Our target is a bacterial NAD(P)H nitrite reductase, or possibly one domain of it: MNDDDHVCLCFHVTRHKVMQFIRAERPKKASQLSECYGAGTGCGWCRPFLEKMMQESDPAEAELPEASVYAKERATYRQK

And here is the antibody Fv we start from: VH: QVQLQESGPGLVKPSETLSLTCTVSGFSVSVFPLHWVRQAPGKGLEWLGVIYPYGITYYNTPFTSRLTISVDTSKNQFSLKLSSVTAADTAVYYCARTDDENELHWGQGTLVTVSS VL: EIVLTQSPDFQSVTPKEKVTITCRASQSASYFVHWYQQKPDQSPKLLIKHASTLLSGIPSRFSGSGSGTDFTLTINSLEAEDAATYYCQQDDWTSWTFGQGTKLEIK

Co-folded model of the target and the binder:
């Protein structure tokens, strides 16, 4: 996943915006990333990946799936 | 239609490993968050843990050393293993799935008794 | 680690009366609190998500409110079928915590 790809597809929140929020605001838990343009508060697909970004000392070190795979798997999750 | 069903032995001896399987239909185990929750007789609900897509797991703190949740995509099942059980682990065990609208689908529950 | 404390533990209630159940979190849960109903020998049923959003098919007599540390479930006009145990639950995305439960019985 590249910096301009959306980690939260419900609200179109990019990986870059989440990284900048973590570096600037230093949230204590992933659920506080809801203050980053609502990340994680829609369908919930991105929640474990937002947690991965929070677990790293630098959020850029989090390994996230390739964007097309990520979006495809989320689409399956949303079809129920 | 979405269905979940717990299965496994109803009686487990102390110090052994409690092993349960949740068989699902109507969805793939690899796509949705899948939880184990238990309830001791006459007591409240206790969350054990969750497995997310890509095998990402989170466990309730008291269980981190004893609990494993895993998925078998070929059988469309996910499982719970709880090691070193005592009588305190006697409970009804539920599997559950959350979806993209925060709706829950629960299994029927299965009673596991820990007794010699 | 959030602890959820419900009040009361038990209440015996006359039909048609208003019932209020509270849930207090030991630290802020924002609005990530849900309410469940469990009848004897049944699986839990989600009533309200995110403090105040009523799920489809749940009677309108149920409502929820609150944010931060104080949350409330209200049943405006109790029906006999509402006799059950009620749980609040915090969903911190990677961790769930349940309150101890509130048992409602019909007088």
């Amino acid at each position: 996943m590249n910096d301009d790809d959306h980690v939260c597809l419900c609200f179109h929140v990019t990986r870059h915006k989440v990284m900048q929020f973590i570096r600037a605001e230093r949230p204590k838990k992933a659920s506080q990333l809801s203050e980053c343009y609502g990340a994680g508060t829609g369908c919930g697909w991105c929640r474990p990946f937002l947690e991965k970004m929070m677990q790293e000392s630098d959020p850029a070190e989090a390994e996230l799936p390739e964007a097309s795979v990520y979006a495809k798997e989320r689409a399956t999750y949303r079809q129920k | 239609q979405v269905q979940l069903q717990e299965s496994g032995p109803g009686l487990v001896k102390p110090s052994e490993t409690l092993s349960l399987t949740c068989t699902v239909s109507g969805f793939s185990v690899s796509v949705f968050p899948l939880h184990w929750v238990r309830q001791a007789p006459g007591k409240g609900l206790e969350w054990l843990g969750v497995i997310y897509p890509y095998g990402i797991t989170y466990y309730n703190t008291p269980f981190t050393s004893r609990l494993t949740i895993s998925v078998d995509t070929s059988k469309n099942q996910f499982s719970l293993k709880l090691s070193s059980v005592t009588a305190a682990d006697t409970a009804v065990y539920y599997c559950a799935r959350t979806d993209d609208e925060n709706e829950l689908h629960w299994g029927q529950g299965t009673l596991v008794t820990v007794s010699s | 680690e959030i602890v959820l404390t419900q009040s009361p533990d038990f209440q015996s209630v006359t039909p048609k009366e208003k019932v209020t159940i509270t849930c207090r979190a030991s630290q802020s849960a924002s609005y990530f609190v849900h309410w469940y109903q469990q009848k004897p020998d049944q699986s839990p049923k989600l009533l309200i998500k995110h403090a105040s959003t009523l799920l489809s098919g749940i009677p309108s007599r149920f409502s929820g409110s609150g944010s931060g540390t104080d949350f409330t479930l209200t049943i405006n006009s109790l029906e006999a079928e509402d006799a059950a145990t009620y749980y609040c639950q915090q969903d911190d995305w990677t961790s769930w915590t349940f309150g101890q439960g509130t048992k409602l019985e019909i007088k």

The site spans several target helices and a loop from A39 to W45. The heavy chain covers target W45, P48 and Y77 and brings acidic side chains to target R78 and K80. The light chain sits against target K29, S31, R47 and E51. Binder residues are marked heavy or light, and numbering is sequential along each chain. Every structure and binding effect here is a model prediction, so experiments might show otherwise. Each mutant is built on the best so far, which we call the working design.

We begin with heavy P33I/Y52I/E101N. Heavy P33 grazes target Y77, heavy Y52 rests on target P48, and heavy E101 forms a salt bridge with target K80. Note that this set leaves predicted affinity about as it is, so we keep the start. Both isoleucines meet target P48, while the salt bridge goes. New packing may offset the lost charge pair.

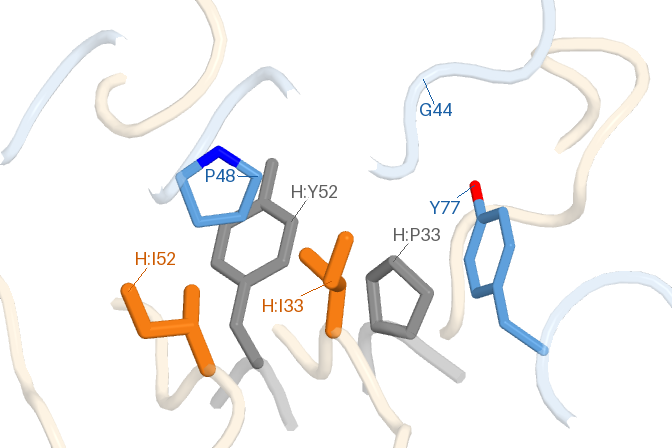
Heavy P33I/Y52I near target G44, P48 and Y77, with old side chains gray, new ones orange and target residues blue. Only one of the repeated predictions is pictured each time, with dashes for its possible hydrogen bonds; the text counts only contacts that most of the models share.

Next is light W93V. The tryptophan spreads across target A30, S31, G40, R47 and L50. With valine on the binder, computed binding is flat against the working design, and tryptophan stays. Valine touches target R47, P48 and E51, and light D91 gains a backbone hydrogen bond to target R47, which perhaps compensates for the missing ring.

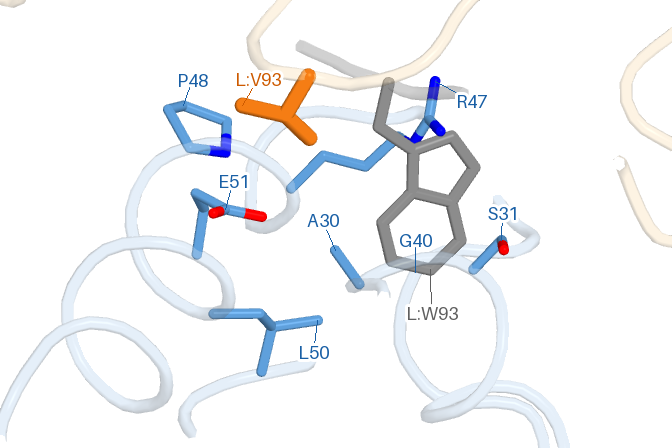
Light W93V among target A30, S31, G40, R47, P48, L50 and E51.

Now take heavy Y54L with light F32L/T94S. Heavy Y54 lies against target W45, F49, P65 and E73, light F32 against target S31, S34 and T41, and light T94 against target E51. With these in place, the binder is predicted to fall far below the working design, and we drop them. No reliable pose emerges. Losing two well-packed rings is a plausible cause, but this mutant cannot assign blame.

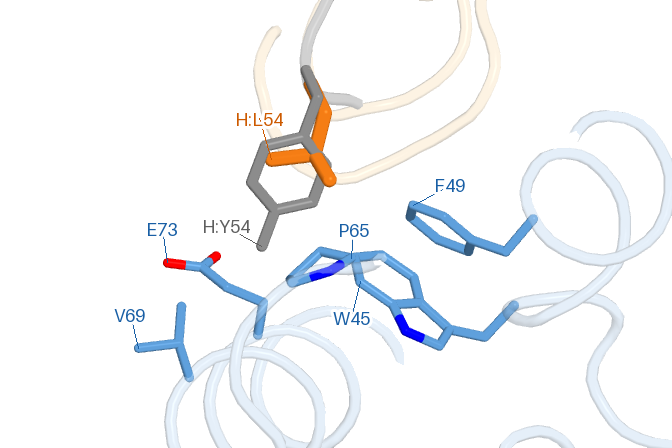
Heavy Y54L laid onto the earlier design's pose, beside target W45, F49, P65, V69 and E73.

Heavy V31S changes a valine that leans on target T76 and Y77. It leaves modelled affinity essentially unchanged and is not kept. Serine only brushes the surface, but heavy P33 settles against target Y77, possibly making up the difference.

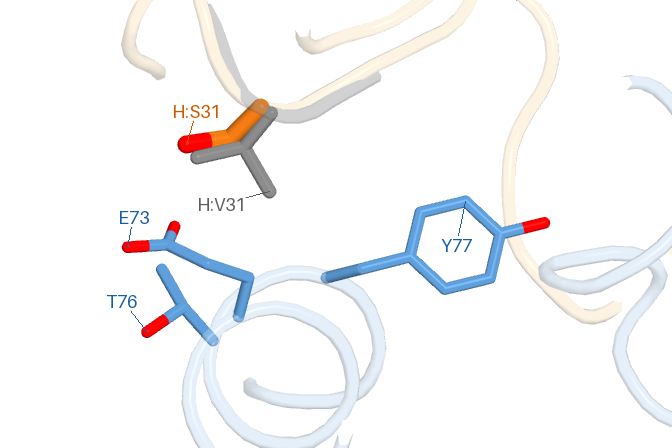
Heavy V31S beside target E73, T76 and Y77.

Consider heavy D100M. The aspartate touches target C43, makes a backbone hydrogen bond to target Y77, and pairs with target R78 and K80. Predicted binding goes down, so aspartate stays. Methionine preserves the packing but none of those polar bonds, and neighbouring heavy D99 and E101 lose theirs too. This basic patch seems to need a negative charge as well as a fitting shape.

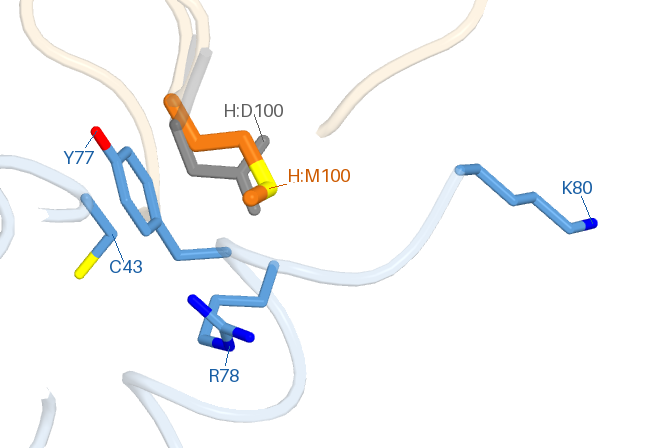
Heavy D100M with target C43, Y77, R78 and K80.

Light S28Y replaces a serine that makes a backbone hydrogen bond to target K29. With tyrosine in place, the binder is expected to match the working design, which we retain. The ring hardly reaches target K29, suggesting that the hydrogen bond contributes little.

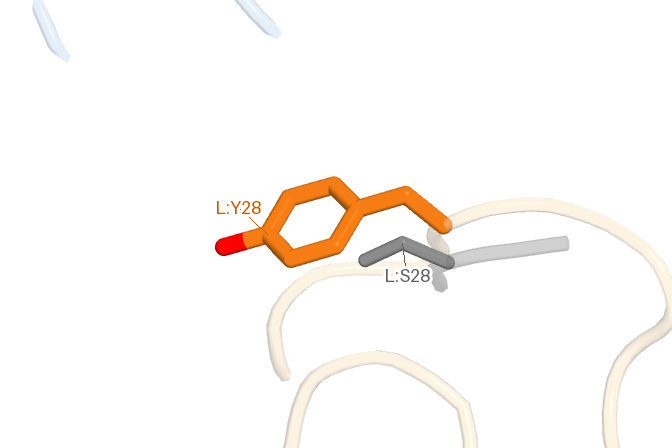
Light S28Y, with no target residue close enough to draw.

Then comes light D92W, at an aspartate that contacts target K29 and hydrogen bonds to target S31. This mutation weakens predicted affinity and is set aside. Tryptophan lands on target S31, S34 and T41, the patch light F32 occupies. Light F32 loses target S31, and heavy D99 and D100 lose their backbone bonds to target Y77. The bulk probably shifts the whole binder, at a cost that new contacts elsewhere do not repay.

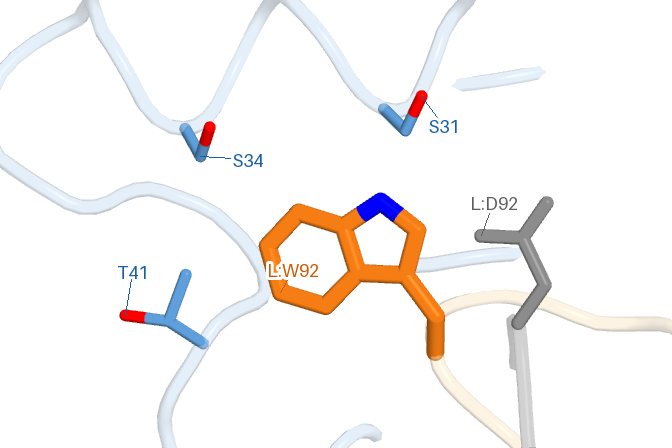
Light D92W near target S31, S34 and T41, with the old binder laid onto the new pose.

Heavy N102L changes an asparagine that only skims target R47. With leucine on the binder, computed binding is up, and this becomes the working design. Leucine packs against target R47, although a few heavy-chain contacts loosen elsewhere. Arginine has a hydrocarbon stem below its charged tip, which may be why a nonpolar neighbour suits it.

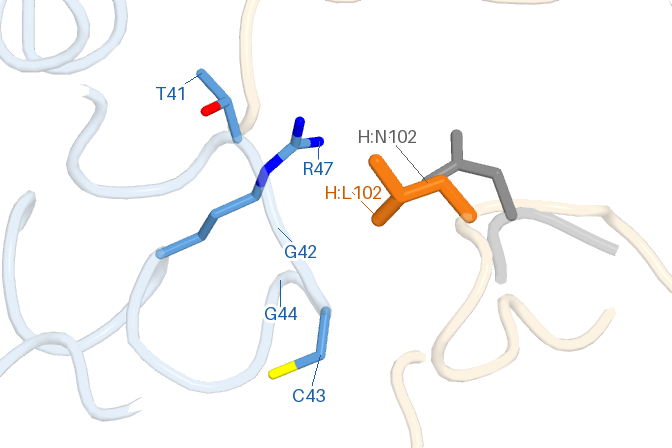
Heavy N102L beside target T41, G42, C43, G44 and R47.

On that background we try heavy Y52R/I56L with light S28V. Heavy Y52 rests on target P48, heavy I56 on target K52, and light S28 now just grazes target K29. The mutant is predicted to underperform the working design, so we leave it. Arginine forms a salt bridge with target E51 and leucine takes over target P48, while valine finds no lasting contact. Heavy-chain packing on target W45, P65 and T76 is lost, which may outweigh the new charge pair.

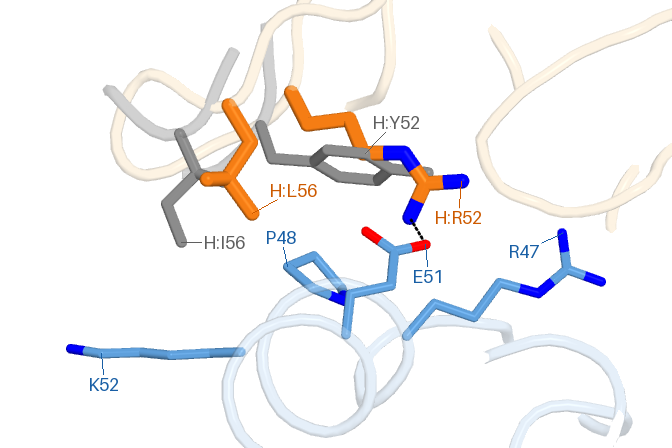
Heavy Y52R/I56L with target R47, P48, E51 and K52.

Here is light F32L alone, replacing the ring that covers target S31, S34 and T41. Note that it weakens modelled affinity, so phenylalanine stays. Leucine holds target S31 and S34 but gives up T41, and heavy-chain contacts rearrange. A broad, flat ring apparently spans these small residues better.

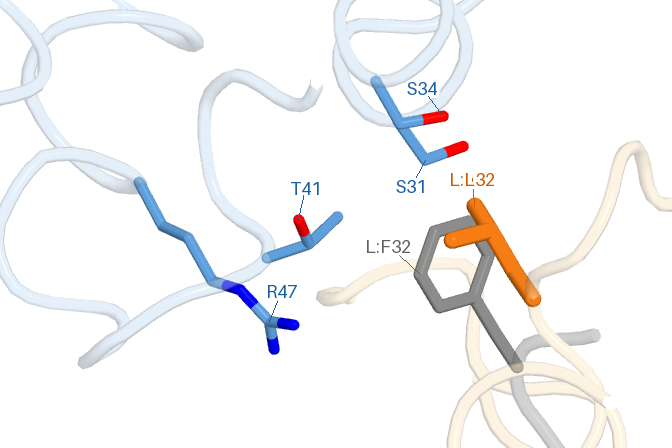
Light F32L against target S31, S34, T41 and R47.

Our next mutant is heavy E101W/L102R with light W93L. Heavy E101 pairs with target K80, heavy L102 lies on target R47, and light W93 covers the patch around target G40 and L50. Predicted binding is far down, and nothing is carried forward. There is no dependable pose to inspect. Removing an acid and adding an arginine near a basic surface could be unfavourable, though the three mutations cannot be separated.

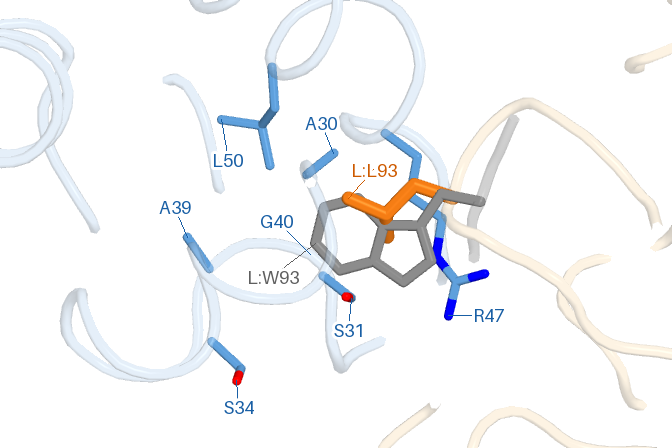
Light W93L among target A30, S31, S34, A39, G40, R47 and L50.

Light S28I returns to the serine in glancing contact with target K29. With isoleucine in place, the binder is expected to underperform the working design, and serine stays. Isoleucine has no stable contact with the target, so the contacts do not really explain the drop.

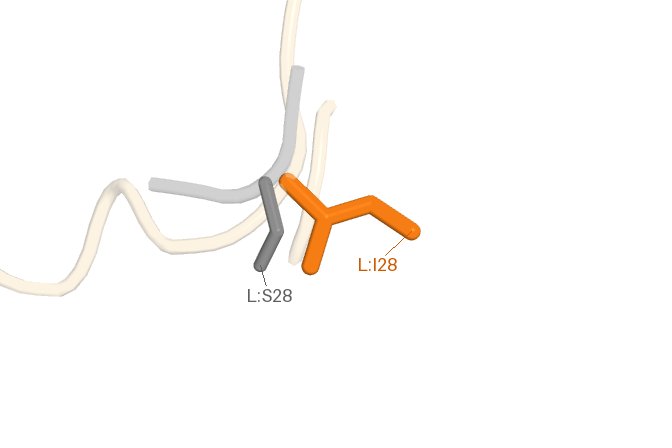
Light S28I, with no target residue near enough to be shown.

Now light T94S by itself, where threonine sits against target E51. It improves predicted affinity and joins the working design. Serine keeps the contact and adds a hydrogen bond to target E51. Heavy Y58 gains one to target Q55, while heavy E101 loses its salt bridge. Without the methyl group, the hydroxyl may aim more freely at the carboxylate. The earlier triple containing this mutation therefore probably suffers from its other changes.

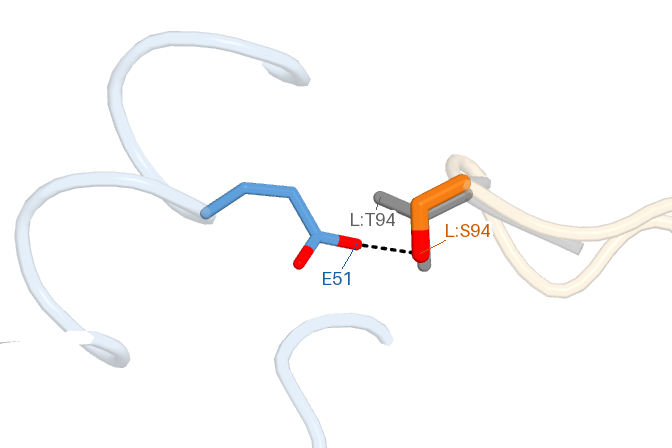
Light T94S next to target E51.

Heavy L102N puts asparagine back where leucine lies along target R47. Computed binding is down against the working design, so leucine is retained. Asparagine makes only faint contact with target G42 and R47, and the bond from heavy Y58 to target Q55 disappears, though the heavy E101 salt bridge returns. Both directions of this swap suggest that nonpolar packing matters here.

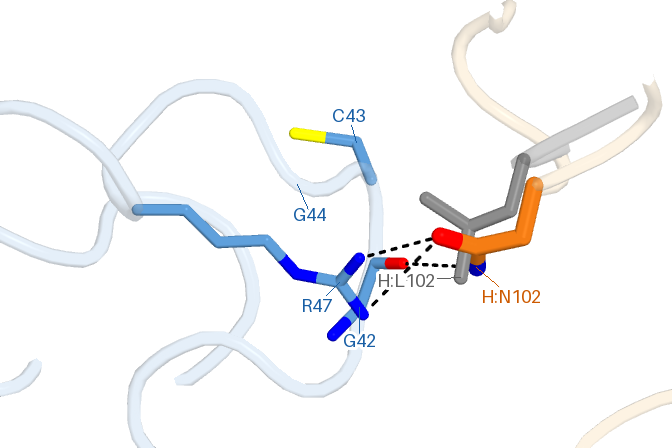
Heavy L102N beside target G42, C43, G44 and R47.

We turn to heavy F32S/L102M with light Y31H. Heavy F32 rests on target Y77, heavy L102 on target R47, and light Y31 brushes target S34 and T41. With these in place, the binder is predicted to outperform the working design, and we keep all three. Methionine stays on target R47, serine scarcely touches target Y77, and histidine has no steady partner. Heavy R97 and D100 gain hydrogen bonds to target Y77, and heavy D100 regains target C43. Removing the ring may let the third heavy-chain loop settle closer, but no single mutation can take the credit.

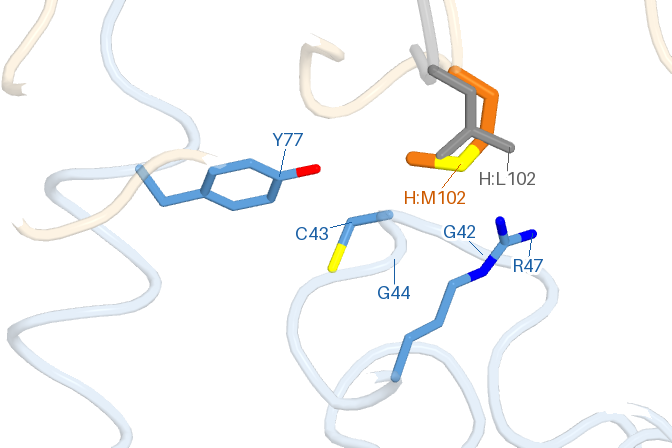
Heavy L102M with target G42, C43, G44, R47 and Y77.

That mutant is the best of the series. It differs from the start by heavy F32S/N102M and light Y31H/T94S, and is predicted to bind far better, with a confidently modelled interface.

Here is its sequence: VH: QVQLQESGPGLVKPSETLSLTCTVSGFSVSVSPLHWVRQAPGKGLEWLGVIYPYGITYYNTPFTSRLTISVDTSKNQFSLKLSSVTAADTAVYYCARTDDEMELHWGQGTLVTVSS VL: EIVLTQSPDFQSVTPKEKVTITCRASQSASHFVHWYQQKPDQSPKLLIKHASTLLSGIPSRFSGSGSGTDFTLTINSLEAEDAATYYCQQDDWSSWTFGQGTKLEIK

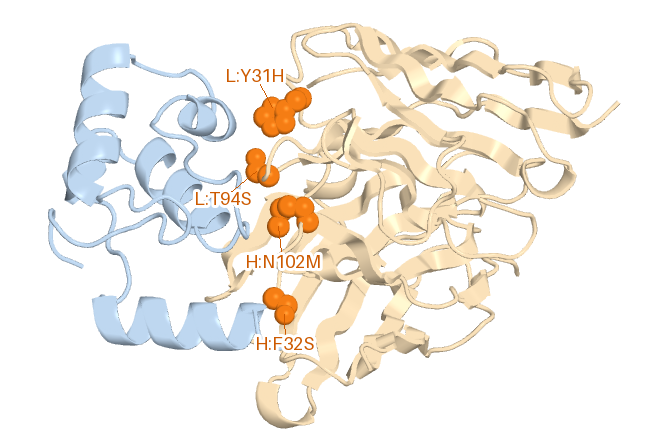
The whole final complex, with the target pale blue, the binder pale orange and side chains that differ from the start as orange spheres.

So what does this target want? The predictions favor an acid at heavy 100 facing target R78 and K80, with hydrogen bonds from that loop to target Y77. They favor leucine over asparagine at heavy 102 against target R47, and methionine serves there in the best combination. On the light chain, they favor an aromatic ring at 32, aspartate at 92 beside target K29 and S31, and serine at 94 for target E51. Heavy Y54 and light W93 supply broad packing, although the former is never changed alone and the latter tolerates valine.

Heavy V31 and the heavy E101 salt bridge look more negotiable. The predictions argue against trading the charge at heavy 100 for a nonpolar chain, crowding light 92 with a large ring, shrinking light 32 to leucine, or putting isoleucine at light 28. And judge each new contact by what it displaces, because several mutants here gain contacts and still lose predicted affinity.